The target is the autoproteolytic subunit of the translesion, error-prone DNA polymerase V, from bacteria.

Target sequence: MYSESIQDIYQPHHKNALSSENQHPVSSGFPSPADNYTEQTLDLNQQLIRHPSSSFLMRVQGDSMDNAGIHDGDLLVVDRAIQPEPGKVVIAAINGDLTVKRLTLYQGQFWLTPENPRYRPVPLNEFNDSFVWGVVVHVIHSL

Starting nanobody, numbered, like the target, sequentially along the chain: QVQLQESGGGLVQPGGSLRLSCAASGTKISGPNMGWYRQAPGKERELVASIFKDGDIFYAESVEGRFTISRDNVKNTLYLQMNSLKPEDTAMYYCRDYSHMSWGQGTQVTVSS

Backbone model:
């Protein structure tokens, strides 16, 4: 069987205040645009993780979503608290195996649709023990 | 088809409690992965709580600590226990089955003095 599964599942490490407040000098008193703003750092967890308790990081294995820009080895940010809607990329469970697909609606039936013509859509139902596990909100692709 | 029917809504005073139920019926079996949503007039439908068969439960921040989602697997019934209700909780409440992405008809909750 060709694997299109999720390889690894992680929970994001969520700790307070990862930046140091005292690493930058205070204003020297010379006028400049920078004299009047608070030093700002970008915490990627804060930027990418809206709901820490329901968010997961997942490593992609396979190429079924290549045409959506999701490639083998990519890291996905997945949120289980976000409402699944047609058109969103989701993590689905199919008979206990996690996979990444686009959720689509066609003629009243929801489908788990690959973004690769080599693969076939799978209907979302109880007969293949499938359900939407969570919604993919970010893809992190290493160059 | 999975038919979902909510019940247990009503009018309640601020600080009060209600328990919503969602019973599944029809020719298809609803899965264990389900959620409660709500829609206030003029607002988009929003997640309230989800429960998954792997044991995970998630709540919207606005209801965490006040609402409890649970499921009776024997009766195939989803529950939402709502305590310390606020006027902001006034909405139509819907259940949803994540295996069929089916919605129920909704039950109205109104919190006012």
């Amino acid at each position: 069987m060709y694997s299109e599964s999720i390889q690894d599942i992680y929970q994001p490490h969520h700790k307070n205040a990862l930046s140091s407040e005292n690493q930058h000098p205070v204003s020297s008193g010379f006028p400049s645009p920078a004299d009047n703003y608070t030093e700002q750092t970008l915490d990627l967890n804060q930027q990418l993780i809206r709901h820490p308790s329901s968010s997961f990081l997942m490593r992609v294995q396979g190429d079924s979503m290549d045409n959506a820009g999701i490639h083998d080895g990519d890291l996905l940010v997945v949120d289980r608290a976000i409402q699944p809607e047609p058109g969103k990329v989701v993590i689905a469970a199919i008979n206990g195996d996690l996979t990444v697909k686009r959720l689509t609606l066609y003629q009243g039936q929801f489908w788990l649709t690959p973004e690769n013509p080599r693969y076939r859509p799978v209907p979302l139902n109880e007969f293949n023990d499938s359900f939407v596990w969570g919604v993919v909100v970010h893809v992190i692709h290493s160059l | 088809q999975v038919q979902l029917q909510e019940s247990g809504g009503g009018l309640v005073q601020p600080g009060g409690s209600l328990r919503l139920s969602c019973a599944a019926s029809g020719t298809k079996i609803s899965g264990p992965n389900m959620g409660w949503y709500r829609q206030a007039p003029g607002k988009e439908r929003e997640l309230v709580a989800s429960i998954f068969k792997d044991g995970d439960i998630f709540y919207a921040e606005s209801v965490e600590g006040r609402f409890t989602i649970s499921r009776d697997n024997v009766k195939n019934t989803l529950y939402l226990q709502m305590n310390s209700l606020k006027p902001e909780d006034t909405a139509m409440y819907y259940c949803r089955d994540y295996s069929h992405m089916s919605w129920g008809q909704g039950t109205q909750v109104t919190v006012s003095s």

The structures and the binding effects described here are all computed; however plausible they look, none has been measured.

## Round 1: position 101

The first replacement is leucine in place of Met101, in CDR3 of the binder. The methionine sits in a greasy patch of the target formed by Pro84, Phe110, Leu124 and Val132. As a variant of the starting design, the leucine version is predicted to be a stronger binder of the target, and it becomes the reference. Leu101 keeps all four contacts and adds target Leu103. A compact, nonpolar side chain probably suits this nonpolar patch.

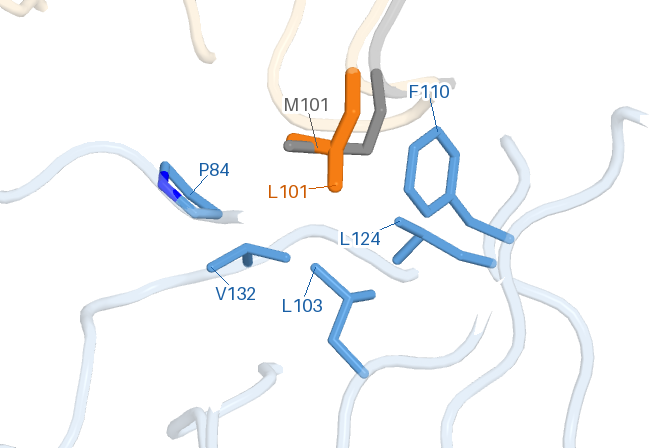
Leucine (orange) in place of Met101 (gray), with target residues Pro84, Leu103, Phe110, Leu124 and Val132 in blue. Throughout, dashed lines are the polar contacts of just the one model drawn; the description keeps to bonds found in a majority of the models.

## Round 2: position 98

Phenylalanine now stands in place of Tyr98, a CDR3 residue whose backbone hydrogen-bonds with the backbone of target Val132. When this replacement is introduced, the complex with the target is predicted to be far weaker, and the reference stays as it is. The model finds no placement of the variant that can be trusted. The change removes only a hydroxyl group, which suggests that the hydroxyl matters, but the backbone contact seen in the reference does not show why.

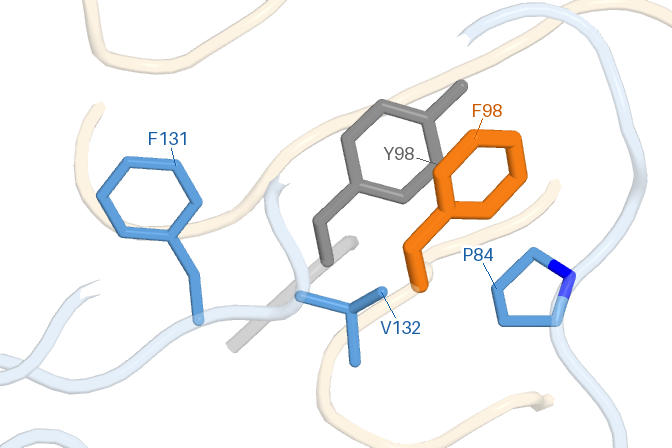
Phenylalanine in place of Tyr98, near target residues Pro84, Phe131 and Val132.

## Round 3: position 101 again

This round puts aspartate in place of Leu101, which in the reference touches Pro84, Leu103, Phe110, Leu124 and Val132 of the target. If aspartate is engineered into this binder, the target is expected to find it a far looser partner; leucine is kept. No reliable pose emerges. The likely reason is simple: a negative charge is poorly accommodated among nonpolar side chains.

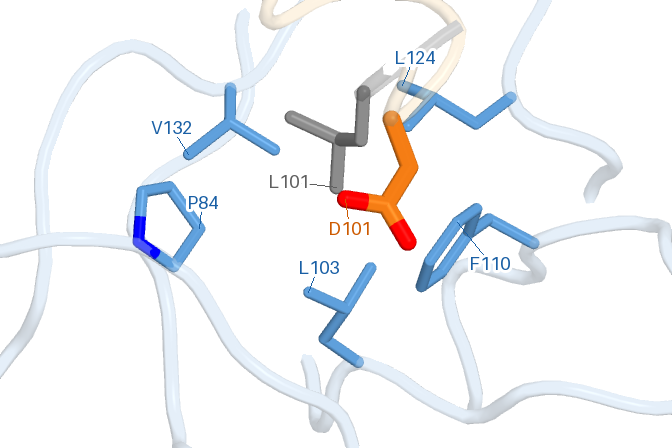
Aspartate in place of Leu101, laid onto the earlier design's pose, with target residues Pro84, Leu103, Phe110, Leu124 and Val132.

## Round 4: positions 52, 56 and 96

Three replacements arrive together: asparagine in place of Phe52, valine in place of Asp56, and lysine in place of Arg96. In the reference, Phe52 lies against target Arg80 and Phe131, Asp56 forms a salt bridge with Arg80, and the side chain of Arg96 hydrogen-bonds to the backbone of Pro84. Relative to the reference, the trio is predicted to make the interaction with the target much weaker, so none is carried forward. The pose is not dependable. Losing an aromatic ring and a negative charge beside Arg80 may both contribute, but the round cannot separate them.

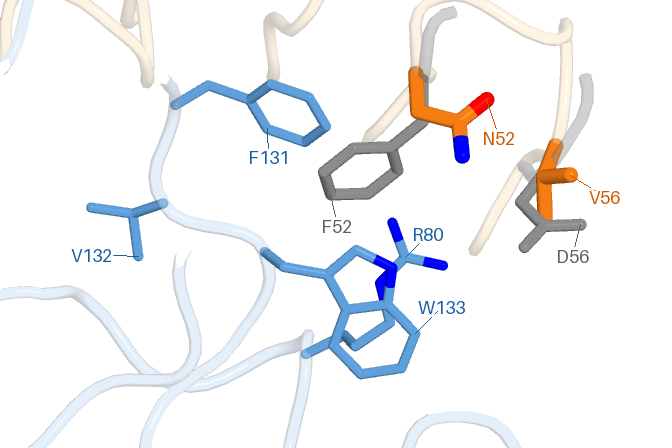
Asparagine in place of Phe52 and valine in place of Asp56, laid onto the earlier design's pose, near target residues Arg80, Phe131, Val132 and Trp133.

## Round 5: positions 29 and 52

Serine replaces Ile29, a CDR1 residue that makes only marginal contact with target Glu126, and tyrosine replaces Phe52, which rests on Arg80 and Phe131. With both applied, binding to the target is presumably enhanced, and the pair enters the reference. Ser29 has no lasting contact with the target, while Tyr52 keeps both of its predecessor's. Tyrosine retains the aromatic ring and adds a polar group, which may suit a site that is part charged and part aromatic, though the share of each replacement is unknown.

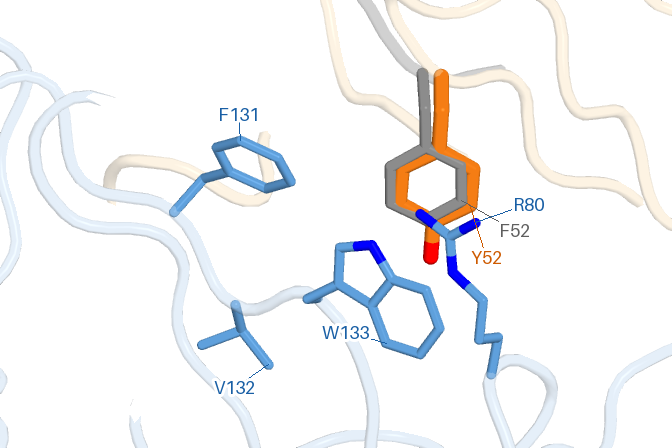
Tyrosine in place of Phe52, with target residues Arg80, Phe131, Val132 and Trp133.

## Round 6: positions 33, 52 and 101

The next set is glycine in place of Asn33, methionine in place of Tyr52, and isoleucine in place of Leu101. Asn33, in CDR1, touches target Phe131; Tyr52 touches Arg80 and Phe131; Leu101 fills the nonpolar patch. The prediction places this combination far below the reference, which is unchanged. With no credible pose, new contacts cannot be read. Glycine removes a side chain and methionine removes an aromatic ring, so lost contact with Phe131 is a plausible cause, but no single replacement can be blamed.

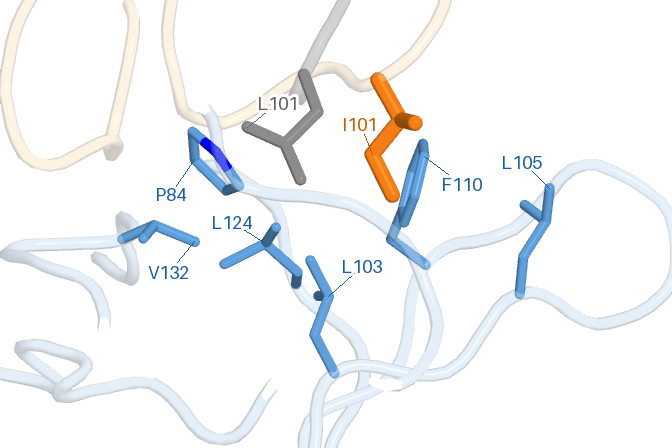
Isoleucine in place of Leu101, laid onto the earlier design's pose, near target residues Pro84, Leu103, Leu105, Phe110, Leu124 and Val132.

## Round 7: positions 33 and 52

Serine takes the place of both Asn33 and Tyr52, the two binder residues that meet target Phe131; Tyr52 also meets Arg80. As a variant of the reference, the double-serine design is predicted to be a much weaker binder of the target, and it is set aside. Again the modelled pose is unreliable. Serine is small and has no ring, so it probably covers Phe131 poorly, although the two positions are not tested apart.

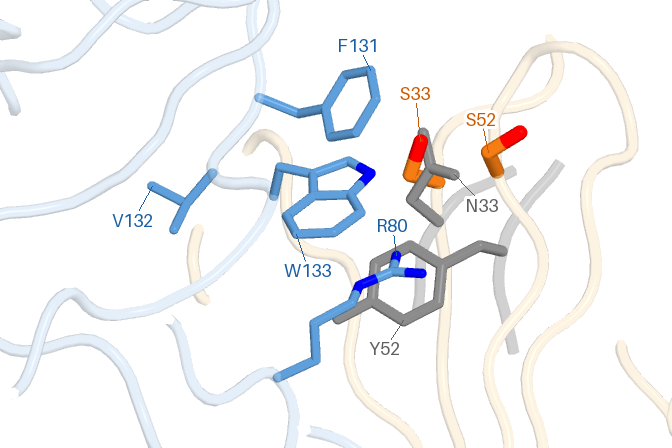
Serine in place of Asn33 and of Tyr52, near target residues Arg80, Phe131, Val132 and Trp133.

## Round 8: position 99

Leucine is placed at CDR3 position 99 instead of Ser99, whose backbone hydrogen-bonds with that of target Asn125 and whose side chain hydrogen-bonds to the backbone of Ser130. When leucine is introduced, the complex with the target is predicted to be no different in strength, and the reference keeps its serine. The binder does shift, however. Leu99 lies against Leu124, Asn125 and Glu126, and framework residue Glu44 gains a salt bridge with target Arg50, while Asp56 loses its salt bridge with Arg80. Gains and losses appear to offset each other.

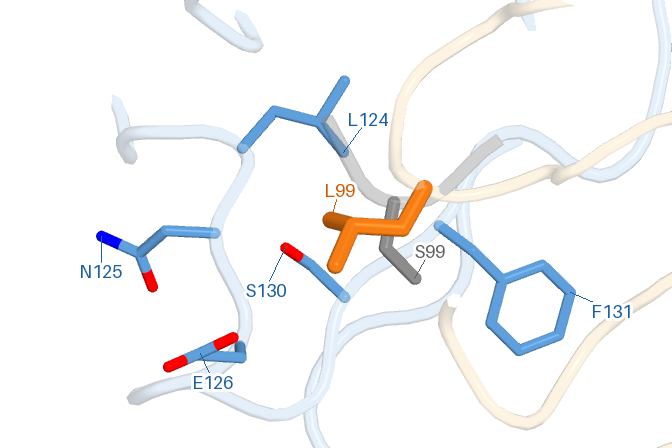
Leucine in place of Ser99, with target residues Leu124, Asn125, Glu126, Ser130 and Phe131.

## Round 9: positions 29, 31 and 101

Asparagine replaces both Ser29 and Gly31, CDR1 residues without steady contact with the target, and valine replaces Leu101 in the nonpolar patch. If all three are engineered into this binder, the target is expected to find it a far looser partner, and they are dropped. The pose cannot be trusted. Valine is nonpolar but shorter than leucine and may fill the patch less well; the asparagines could equally be responsible.

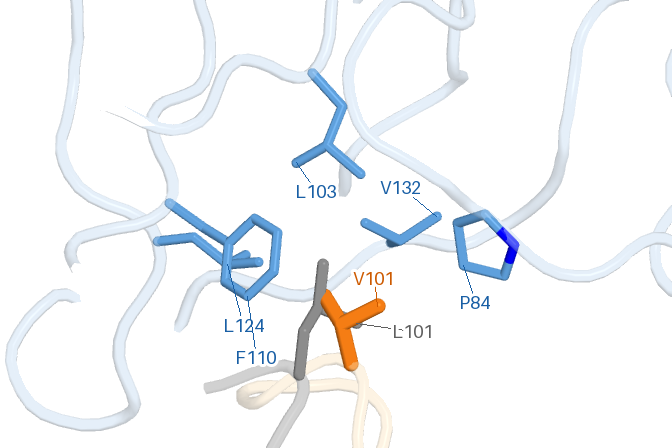
Valine in place of Leu101, near target residues Pro84, Leu103, Phe110, Leu124 and Val132.

## Round 10: position 31

Here leucine stands alone in place of Gly31, which has no steady contact with the target. Relative to the reference, it is predicted to make the interaction with the target stronger, and Leu31 is carried forward. The leucine itself still makes no lasting contact. Instead, its CDR1 neighbors engage target Glu126: Thr27 through a hydrogen bond, Ser29 by lying against it. The benefit may therefore be indirect, through the loop.

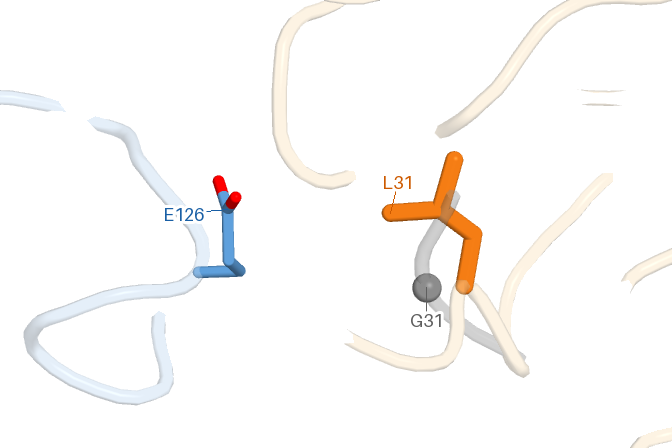
Leucine in place of Gly31, with target residue Glu126.

## Round 11: positions 32, 58 and 99

Three replacements are combined: arginine in place of Pro32, which has no steady contact; aspartate in place of Phe58, a CDR2 residue touching target Ser53, Ser54, Phe56 and Arg80; and leucine in place of Ser99, which bonds with Asn125 and Ser130 and touches Glu126. With all three applied, binding to the target is presumably enhanced, and they join the reference. The pose shifts. Arg32 forms a salt bridge with Asp129 and its side chain hydrogen-bonds to the backbone of Glu126; Asp58 forms a salt bridge with Arg80; Leu99 touches Leu124, Asn125 and Glu126. Two new pairs of opposite charges are a likely source of the gain. Leucine at 99 was neutral alone in an earlier reference, but the three are not separated here.

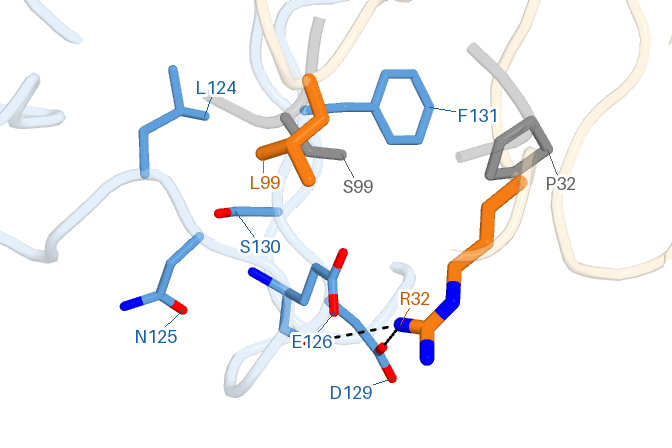
Arginine in place of Pro32 and leucine in place of Ser99, with target residues Leu124, Asn125, Glu126, Asp129, Ser130 and Phe131.

## Round 12: position 33

Tyrosine is tried in place of Asn33, which touches target Phe131. The prediction places it level with the reference, and Asn33 is retained. Tyr33 keeps the contact with Phe131 and adds a hydrogen bond to Asp129, yet these additions bring no predicted gain, and the contacts do not say why.

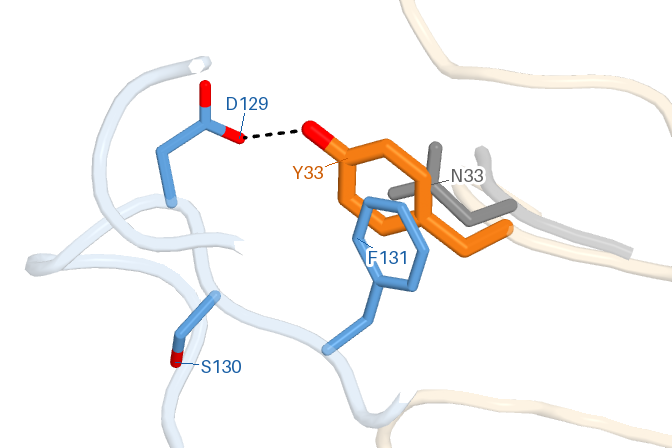
Tyrosine in place of Asn33, with target residues Asp129, Ser130 and Phe131.

## Round 13: positions 28 and 29

Tyrosine replaces Lys28 and proline replaces Ser29, both CDR1 residues at the fringe of target Glu126. As a variant of the reference, the pair is predicted to be a weaker binder of the target, and it is not kept. Neither new residue holds a steady contact. Removing a positive charge near an acidic residue may contribute, as may proline's rigidity.

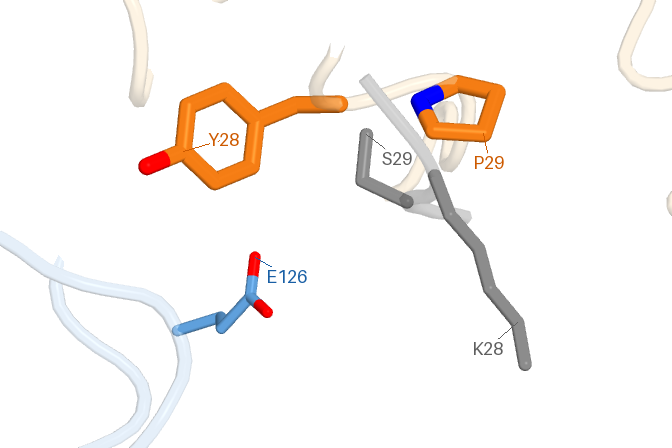
Tyrosine in place of Lys28 and proline in place of Ser29, near target residue Glu126.

## Round 14: positions 29 and 98

Glycine replaces Ser29, at the edge of Glu126, and serine replaces Tyr98, which lies against target Phe131 and pairs by backbone hydrogen bond with Val132. When both are introduced, the complex with the target is predicted to be far weaker; the reference stands. No sound pose results. Loss of the aromatic ring beside Phe131 is the likelier cause, though the two are not tested apart.

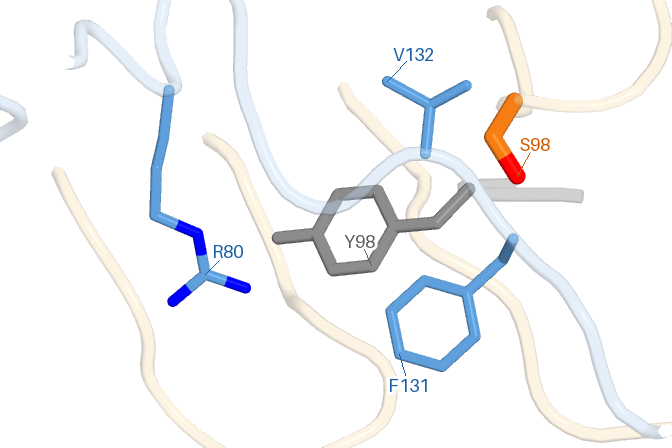
Serine in place of Tyr98, near target residues Arg80, Phe131 and Val132.

## Round 15: positions 32 and 98

Lysine replaces Arg32, which holds Asp129 and the backbone of Glu126, and valine replaces Tyr98, with its contacts to Phe131 and Val132. If both are engineered into this binder, the target is expected to find it a far looser partner, and neither is adopted. The pose is again uncertain. Lysine preserves the positive charge, so suspicion falls more on the lost aromatic ring, without proof.

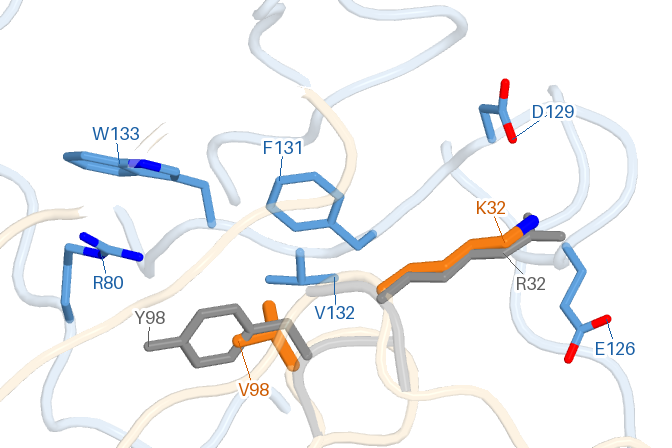
Valine in place of Tyr98 and lysine in place of Arg32, laid onto the earlier design's pose, near target residues Arg80, Glu126, Asp129, Phe131, Val132 and Trp133.

## Round 16: position 52

Tryptophan is placed at position 52 instead of Tyr52, which now hydrogen-bonds to target Arg80 and lies against Phe131. Relative to the reference, it is predicted to make the interaction with the target much weaker, and Tyr52 remains. Trp52 loses the hydrogen bond but touches Arg80, Phe131 and Trp133, and Ser29 gains a hydrogen bond to Glu126. Such contacts do not account for so large a drop.

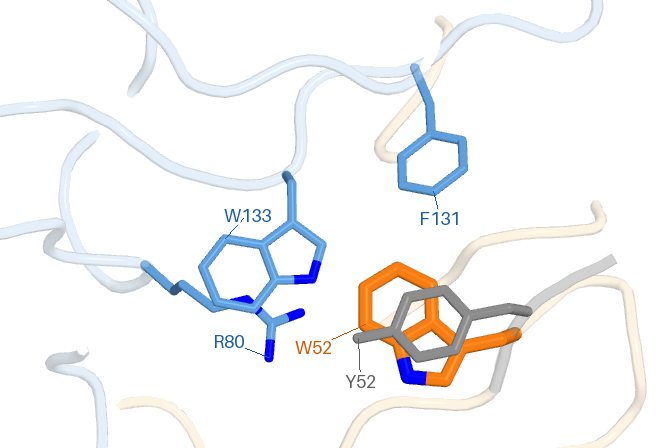
Tryptophan in place of Tyr52, with target residues Arg80, Phe131 and Trp133.

## Round 17: positions 29, 52 and 98

The last set is aspartate in place of Ser29, asparagine in place of Tyr52, and valine in place of Tyr98. Ser29 grazes Glu126, while both tyrosines lie against Phe131. With all three applied, binding to the target is presumably much reduced, and the reference is unchanged. There is no dependable pose. Two aromatic rings are lost and a negative charge is brought near Glu126, any of which could be harmful.

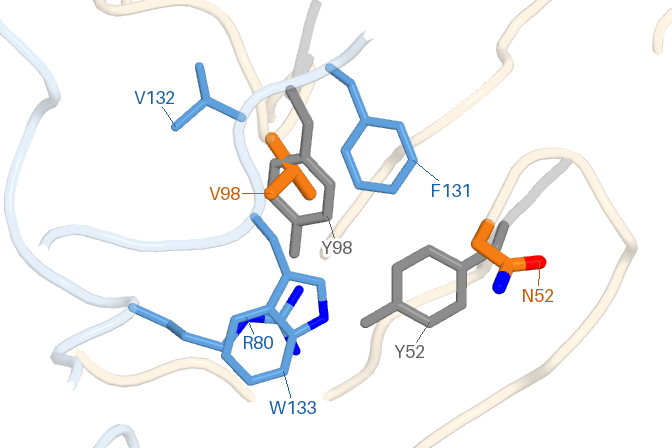
Valine in place of Tyr98 and asparagine in place of Tyr52, laid onto the earlier design's pose, near target residues Arg80, Phe131, Val132 and Trp133.

## What this target wants from a binder

The overall best design is the one reached in Round 11, predicted to bind far more strongly than the starting nanobody: QVQLQESGGGLVQPGGSLRLSCAASGTKSSLRNMGWYRQAPGKERELVASIYKDGDIDYAESVEGRFTISRDNVKNTLYLQMNSLKPEDTAMYYCRDYLHLSWGQGTQVTVSS

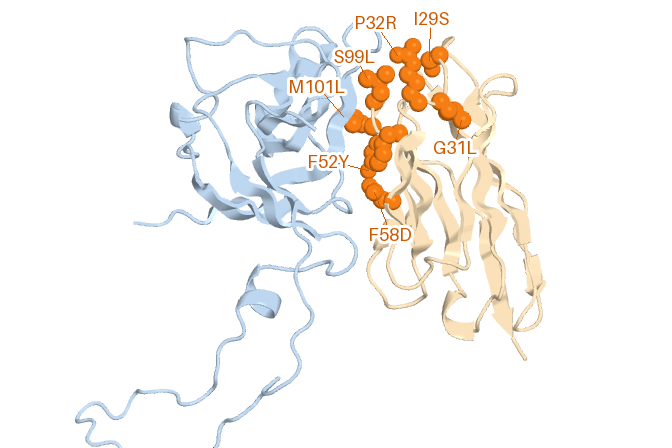
The final complex, with the target in pale blue, the binder in pale orange, and the side chains that differ from the start as orange spheres.

The predictions favor a nonpolar core with aromatic and charged contacts around it. At position 101, leucine suits the patch of Pro84, Phe110, Leu124 and Val132; aspartate alone is strongly disfavored, and isoleucine and valine appear only in failed combinations. Position 98 favors tyrosine: even phenylalanine alone is predicted to be far worse. Position 52 also favors tyrosine, against Arg80 and Phe131; tryptophan alone does badly, and small or non-aromatic residues fare badly in combination.

Charge should complement the target. Arg32 and Lys53 face Asp129, and Asp58 faces Arg80, although the gains at 32 and 58 come as part of a set. Leucine at 99 is acceptable, and at 31 it helps without touching the target. Position 33 accepts asparagine or tyrosine, while glycine and serine occur only in failed sets. The predictions advise against charge in the nonpolar patch, and against giving up the tyrosines at 52 and 98.